# Tuning an antibody Fv against a KOW domain protein

The starting design is an antibody Fv modelled against a KOW domain-containing protein from unclassified Acidobacteriota. Its structures, and every effect described here, are computed predictions that no experiment has checked.

Target sequence: MSESSARAPRFKVGDNVLATGPDQTYRGKQGVIVEVVDAQRDLVYRYKVRFPDDAVATFFGFELQSKEPS

Starting design: VH: QVQLVESGGGVVQPGRSLRLSCAASGFTIGDYFMHWVRQAPGKGLEWVAIIIGAEGSKYYADSVKGRFTISRDNSKNTLHLQMNSLRAEDTAIYYCARIGDDSDDYYSESYIYVWGQGTTVTVSS VL: QSVLTQPPSVSEAPRQRVTISCSGSSSNIDNDDVNWYQQFPGKAPKLLIYYDDERPSGVSDRFSGSKSGTSASLAISGLQSEDEAYYYCAATETPGRPVVFGGGTKLTVL

Numbering runs sequentially along each chain. Binder residues are labelled heavy or light.

The heavy chain covers the target's 39–46 stretch, with heavy F33 on target D42, V44 and F60. Light CDR3 gathers around target F62, while light D32 and D33 form salt bridges with the target's N-terminal arginines, R7 and R10. Each variant is compared with the parent sequence, meaning the best design so far.

## Variant 1

Swapping D to N at heavy position 105 leaves predicted binding about the same. The aspartate rests on target S5 and A6 and hydrogen-bonds to the S5 backbone, whereas asparagine only grazes target A6 and L43. Those contacts seem dispensable, and the parent sequence stays.

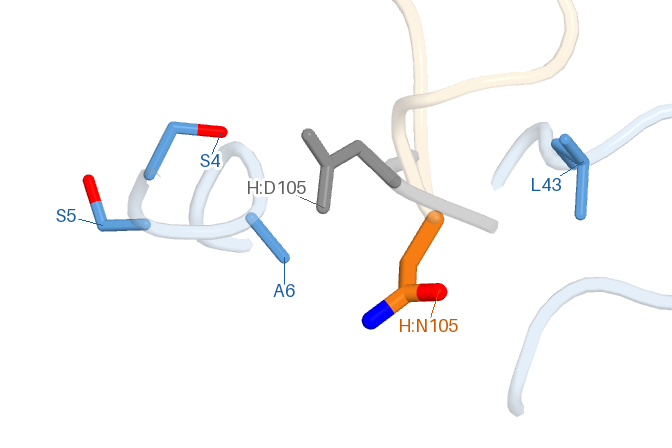
Heavy D to N at position 105 near target S5, A6 and L43, with the old side chain gray, the new one orange and the target blue. The close-ups each come from a single predicted structure, whose polar contacts are dashed; only those that persist from model to model count as bonds in the text.

## Variant 2

With F to V at heavy position 33, predicted binding is stronger. Valine keeps the contact with target D42 but gives up V44 and F60, and heavy S57 now packs against target F60. The ring may have been crowding this patch. The variant becomes the parent sequence.

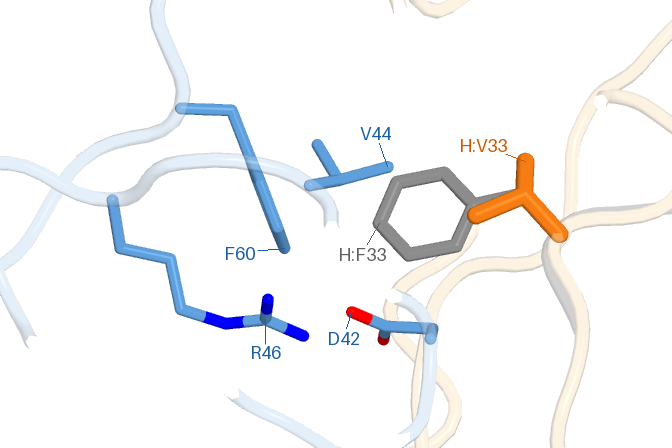
Heavy F to V at position 33, with target D42, V44 and F60.

## Variant 3

I to V at heavy position 52, together with Y to A at light position 51, is predicted to impair binding severely. The isoleucine lay against target F60 and F62, and the tyrosine against target R7. The model cannot place the variant reliably, so its contacts are unknown. Trimming both supports may cost too much packing, and neither swap is kept.

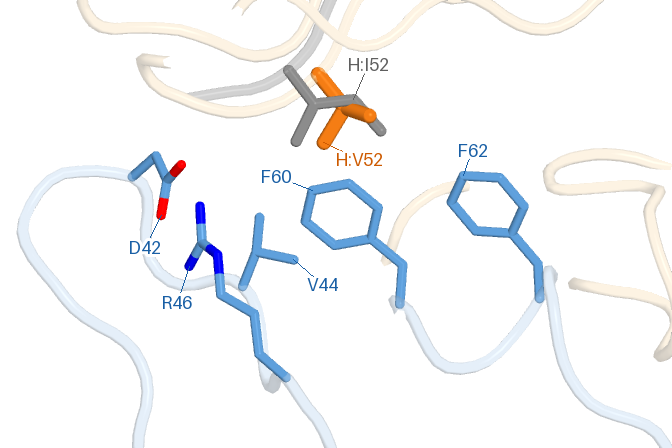
Heavy I to V at position 52, with target V44, F60 and F62.

## Variant 4

D to R at heavy position 31 plus N to E at light position 31 outperforms the parent sequence in silico. Heavy 31 trades its salt bridge with target R41 for packing on target L43 and a hydrogen bond to the Q40 backbone. Light 31 leaves its hydrogen bonds with target R10 to pack on target Q65 and S66, bonding to both the backbone and side chain of S66.

Glutamate's extra reach plausibly helps, though the two swaps cannot be separated here. Both carry forward.

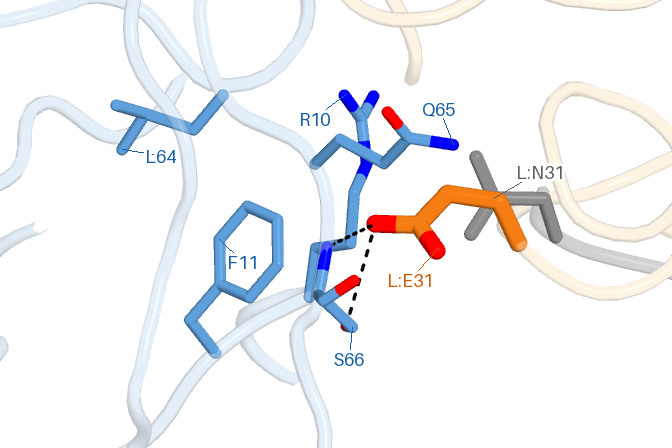
Light N to E at position 31, with target R10, Q65 and S66.

## Variant 5

Combining I to F at heavy position 52 with Y to R at light position 51 makes predicted binding much weaker. Heavy 52 shifts from target V44 and F60 to F60 and F62. The arginine still lies on target R7 and adds hydrogen bonds to the target backbone at S5 and A6, but heavy R31 and Y32 lose target L43.

Positive charge beside target R7 could be costly, as could the bulkier ring. The parent sequence stands.

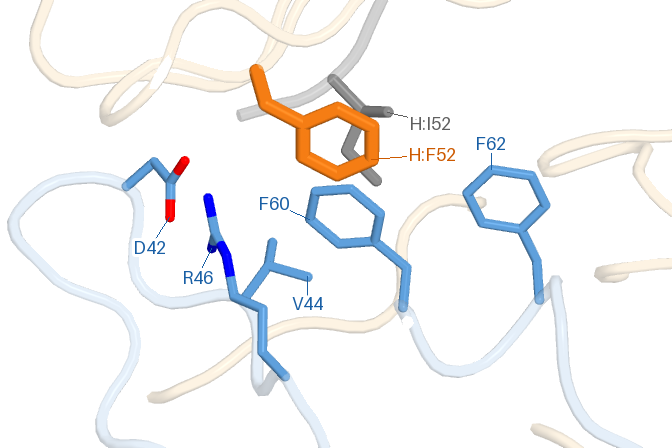
Heavy I to F at position 52, with target V44, F60 and F62.

## Variant 6

R to Y at heavy position 31 and G to I at light position 96 are together expected to hurt. Tyrosine leaves target Q40 and L43 for packing and hydrogen bonding with target R41, plus a backbone bond to D42. Light 96 loses its backbone hydrogen bond to target F62, perhaps because a branched residue cannot sit as glycine does. Both swaps are dropped.

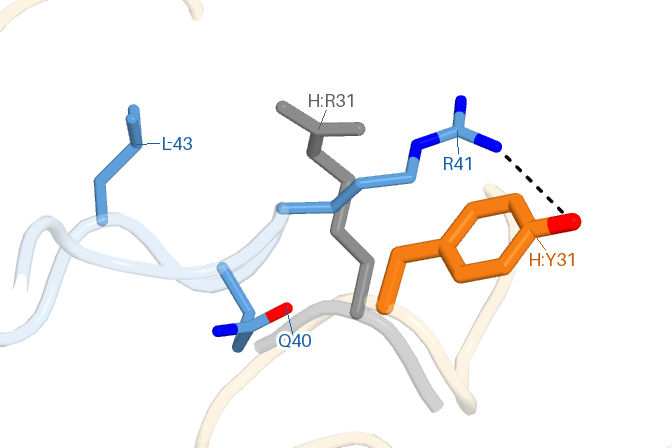
Heavy R to Y at position 31, with target Q40, R41 and L43.

## Variant 7

The calculation strongly disfavors E to W at light position 31 with T to F at light position 92. Tryptophan settles on target F11, abandoning the hydrogen bonds to target S66. Phenylalanine extends light 92's packing from target F62 to R10 and G61 as well. The added aromatic surface apparently does not repay the lost polar contacts, and the variant is discarded.

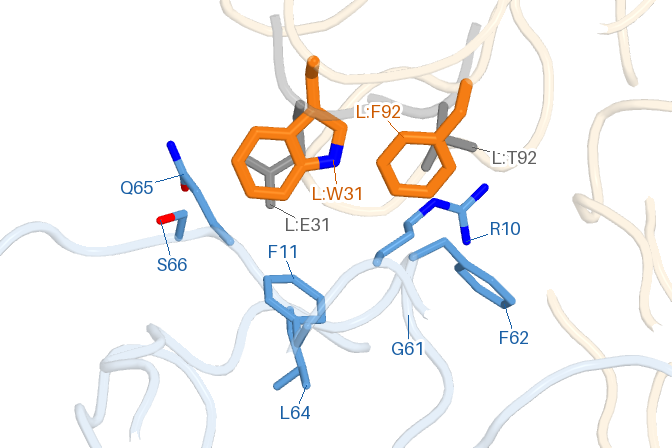
Light E to W at position 31 and T to F at position 92, with target R10, F11, F62 and S66.

## Variant 8

G to R at heavy position 53, paired with Y to I at heavy position 106, underperforms badly in silico. Where glycine made little contact, arginine presses on target R41 and bonds to its backbone, bringing like charges together. Isoleucine keeps target L43 and Y45 and gains a backbone bond to target R7, but loses the tyrosine's packing on target A6, A39 and Q40 and its hydrogen bond to D38. Either swap could be responsible, and neither is retained.

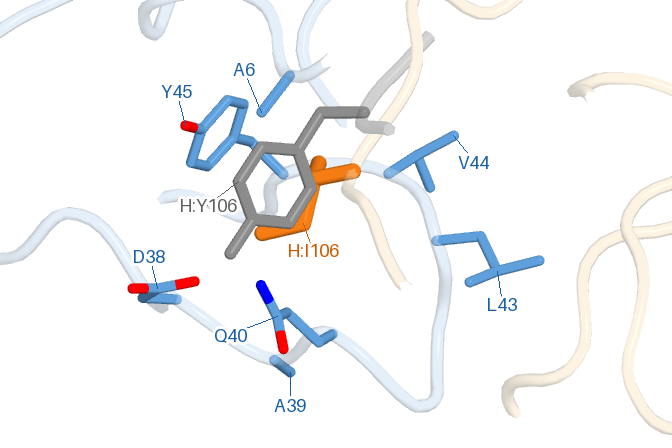
Heavy Y to I at position 106, with target D38, A39, Q40, L43 and Y45.

## Variant 9

Predicted binding is far weaker with A to Y at heavy position 54 and P to W at light position 98. Tyrosine keeps the backbone bond to target D42 and adds packing on target A39, R41 and R46. Tryptophan covers target E63 as well as the proline's partner, F62. Meanwhile heavy Y106 loses its hydrogen bond to target D38 and its packing on A39 and Q40, suggesting that the added bulk displaces useful contacts. The parent sequence is unchanged.

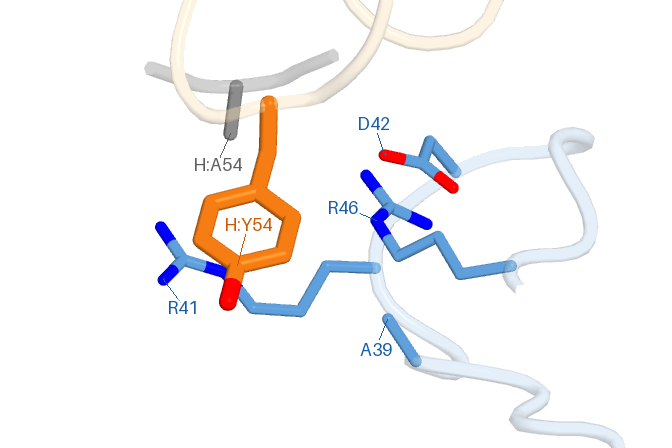
Heavy A to Y at position 54, with target A39, R41, D42 and R46.

## Variant 10

D to L at light position 32 plus R to F at light position 97 is expected to hurt a great deal. Leucine cannot replace the salt bridge to target R10, and the binder shifts on the target. Light 97 only brushes target F62 before and after, so the lost charge pair is the likelier cause. Neither swap survives.

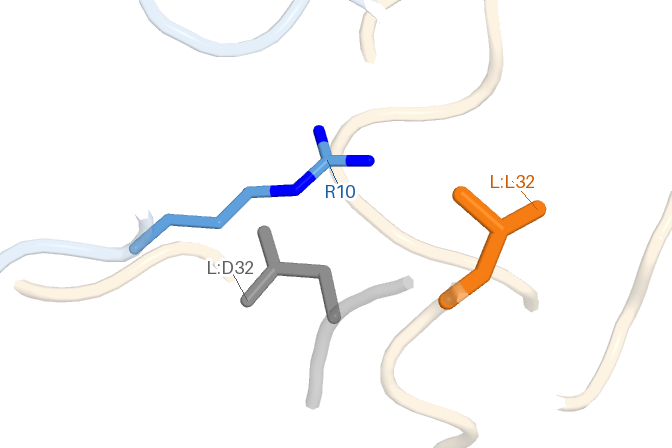
Light D to L at position 32, with target R10.

## Variant 11

D to N at heavy position 104 with D to P at light position 52 is predicted to impair binding. Old and new residues alike only skim the target, at L43 and R7 respectively, so direct contacts explain little. Elsewhere, heavy R31 and Y107 lose target L43, and light E31 loses its bond to the target S66 backbone. The variant is set aside.

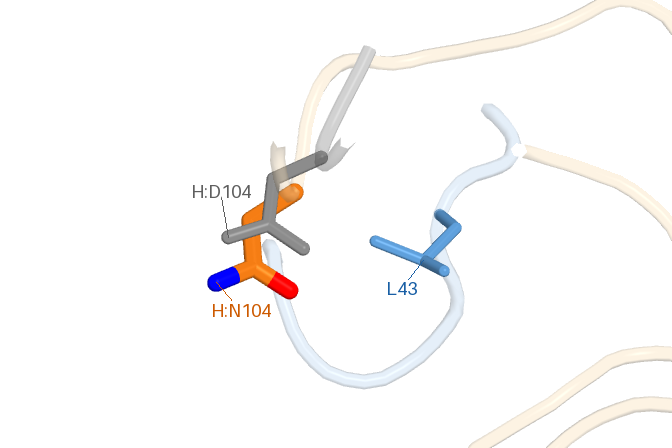
Heavy D to N at position 104, with target L43.

## Variant 12

A to E at heavy position 54 and E to N at light position 31 jointly underperform in silico. Heavy 54 keeps its backbone bond to target D42 but now puts a negative charge beside that aspartate. The shorter light 31 side chain loses target Q65 and S66 and only grazes R10. Both effects could contribute, and the parent sequence remains.

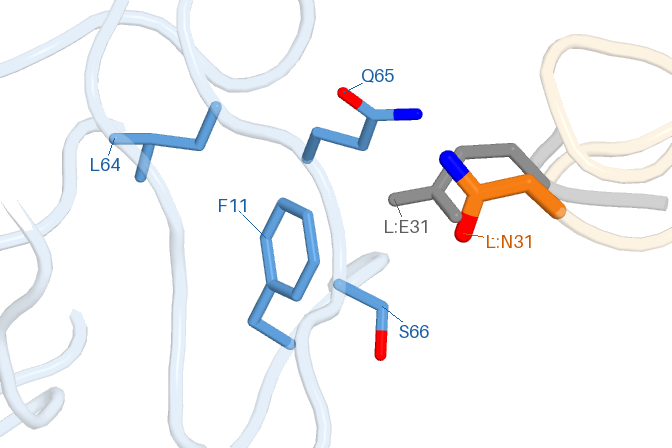
Light E to N at position 31, with target Q65 and S66.

## Variant 13

D to G at heavy position 104 with R to I at light position 97 is favored by the calculation. Both positions stay marginal, near target L43 and F62 respectively, so any benefit is probably indirect. Light T94 gains a hydrogen bond to target Q65, light P95 reaches target L18, and heavy S57 regains target F60. The loops may be settling differently. This is the new parent sequence.

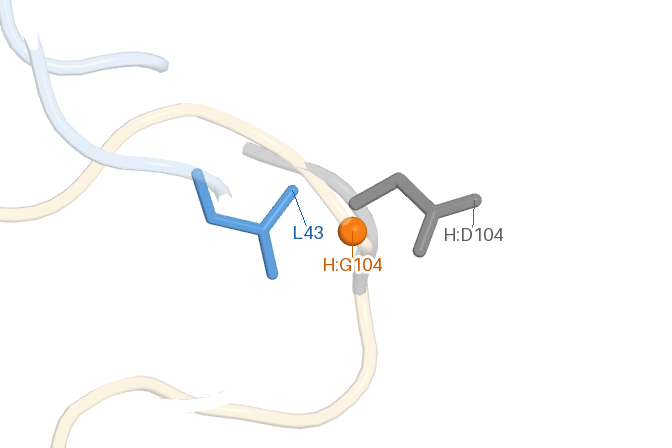
Heavy D to G at position 104, with target L43.

## Variant 14

Reverting G to D at heavy position 104 and E to N at light position 31 leaves predicted binding much weaker. Heavy 104 still hardly meets target L43. Light 31 loses its hydrogen bonds to target S66 and the salt bridge to target R10 that it makes in the current parent sequence. Light T94 also loses its bonds to target Q65, so this whole edge seems to loosen. The reversions are rejected.

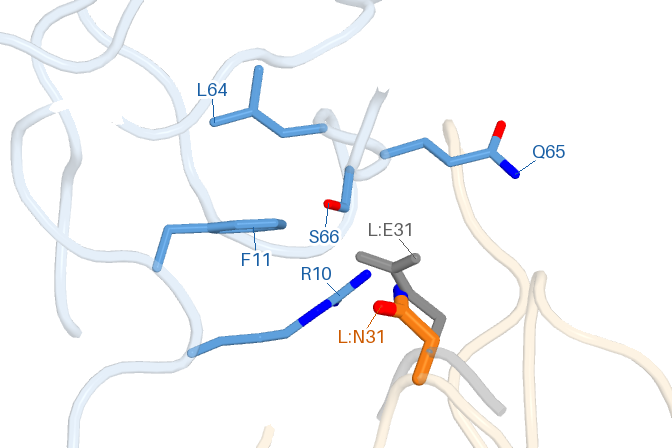
Light E to N at position 31, with target R10, Q65 and S66.

## Variant 15

R to D at heavy position 31 with E to N at light position 31 is strongly disfavored by the calculation. Aspartate restores the salt bridge to target R41, where the arginine was by now making little contact. Asparagine keeps only a backbone hydrogen bond to target R10, losing the salt bridge and target Q65 and S66.

Every return to asparagine here has fared worse, which suggests the glutamate matters, although it was never swapped alone. The parent sequence holds.

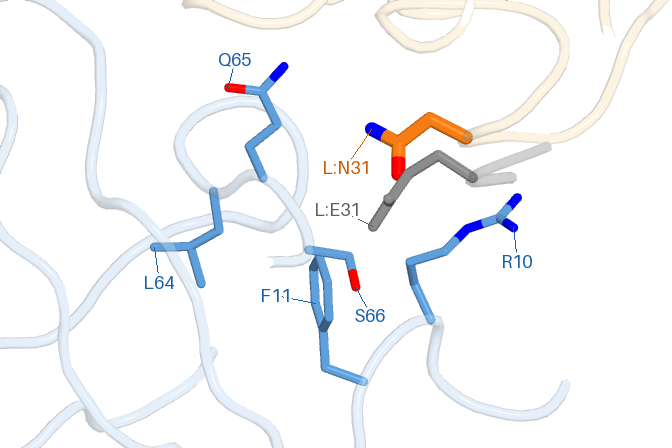
Light E to N at position 31, beside target R10, Q65 and S66.

## What the predictions favor

Variant 13 is the best overall, with a confidently modelled interface and much stronger predicted binding than the start. It carries heavy R31, V33 and G104, and light E31 and I97.

Final design: VH: QVQLVESGGGVVQPGRSLRLSCAASGFTIGRYVMHWVRQAPGKGLEWVAIIIGAEGSKYYADSVKGRFTISRDNSKNTLHLQMNSLRAEDTAIYYCARIGDDSGDYYSESYIYVWGQGTTVTVSS VL: QSVLTQPPSVSEAPRQRVTISCSGSSSNIDEDDVNWYQQFPGKAPKLLIYYDDERPSGVSDRFSGSKSGTSASLAISGLQSEDEAYYYCAATETPGIPVVFGGGTKLTVL

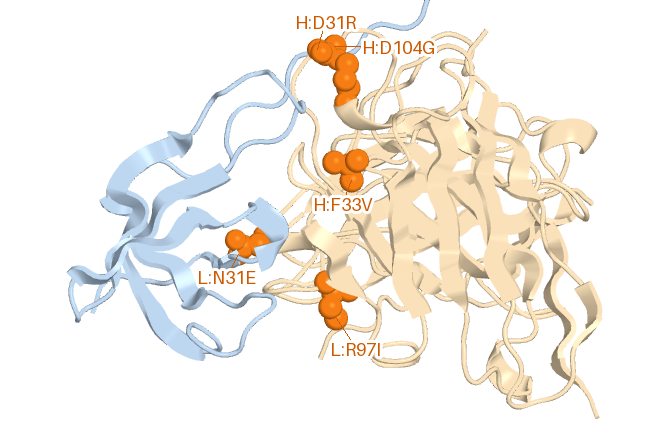
The final complex, with the target pale blue, the binder pale orange and side chains that differ from the start as orange spheres.

The predictions favor acidic side chains facing target R7 and R10: aspartates at light 32 and 33, and a glutamate at light 31 long enough to reach target S66 too. Heavy E55 similarly pairs with target R46.

On the hydrophobic patch, they favor a medium aliphatic residue at heavy 52 against target V44 and F60, and valine over phenylalanine at heavy 33, the only gain traced to a single swap. Tyrosines at heavy 106 and 107 cover target L43, while heavy Y59 and compact light T92, G96 and P98 surround target F62.

Paired swaps make the cautions less certain. The calculation argues against new aromatic bulk at heavy 52 and 54 or light 31, 92 and 98, against losing the salt bridges to target R10, and against placing new like charges beside target R7, R41 or D42.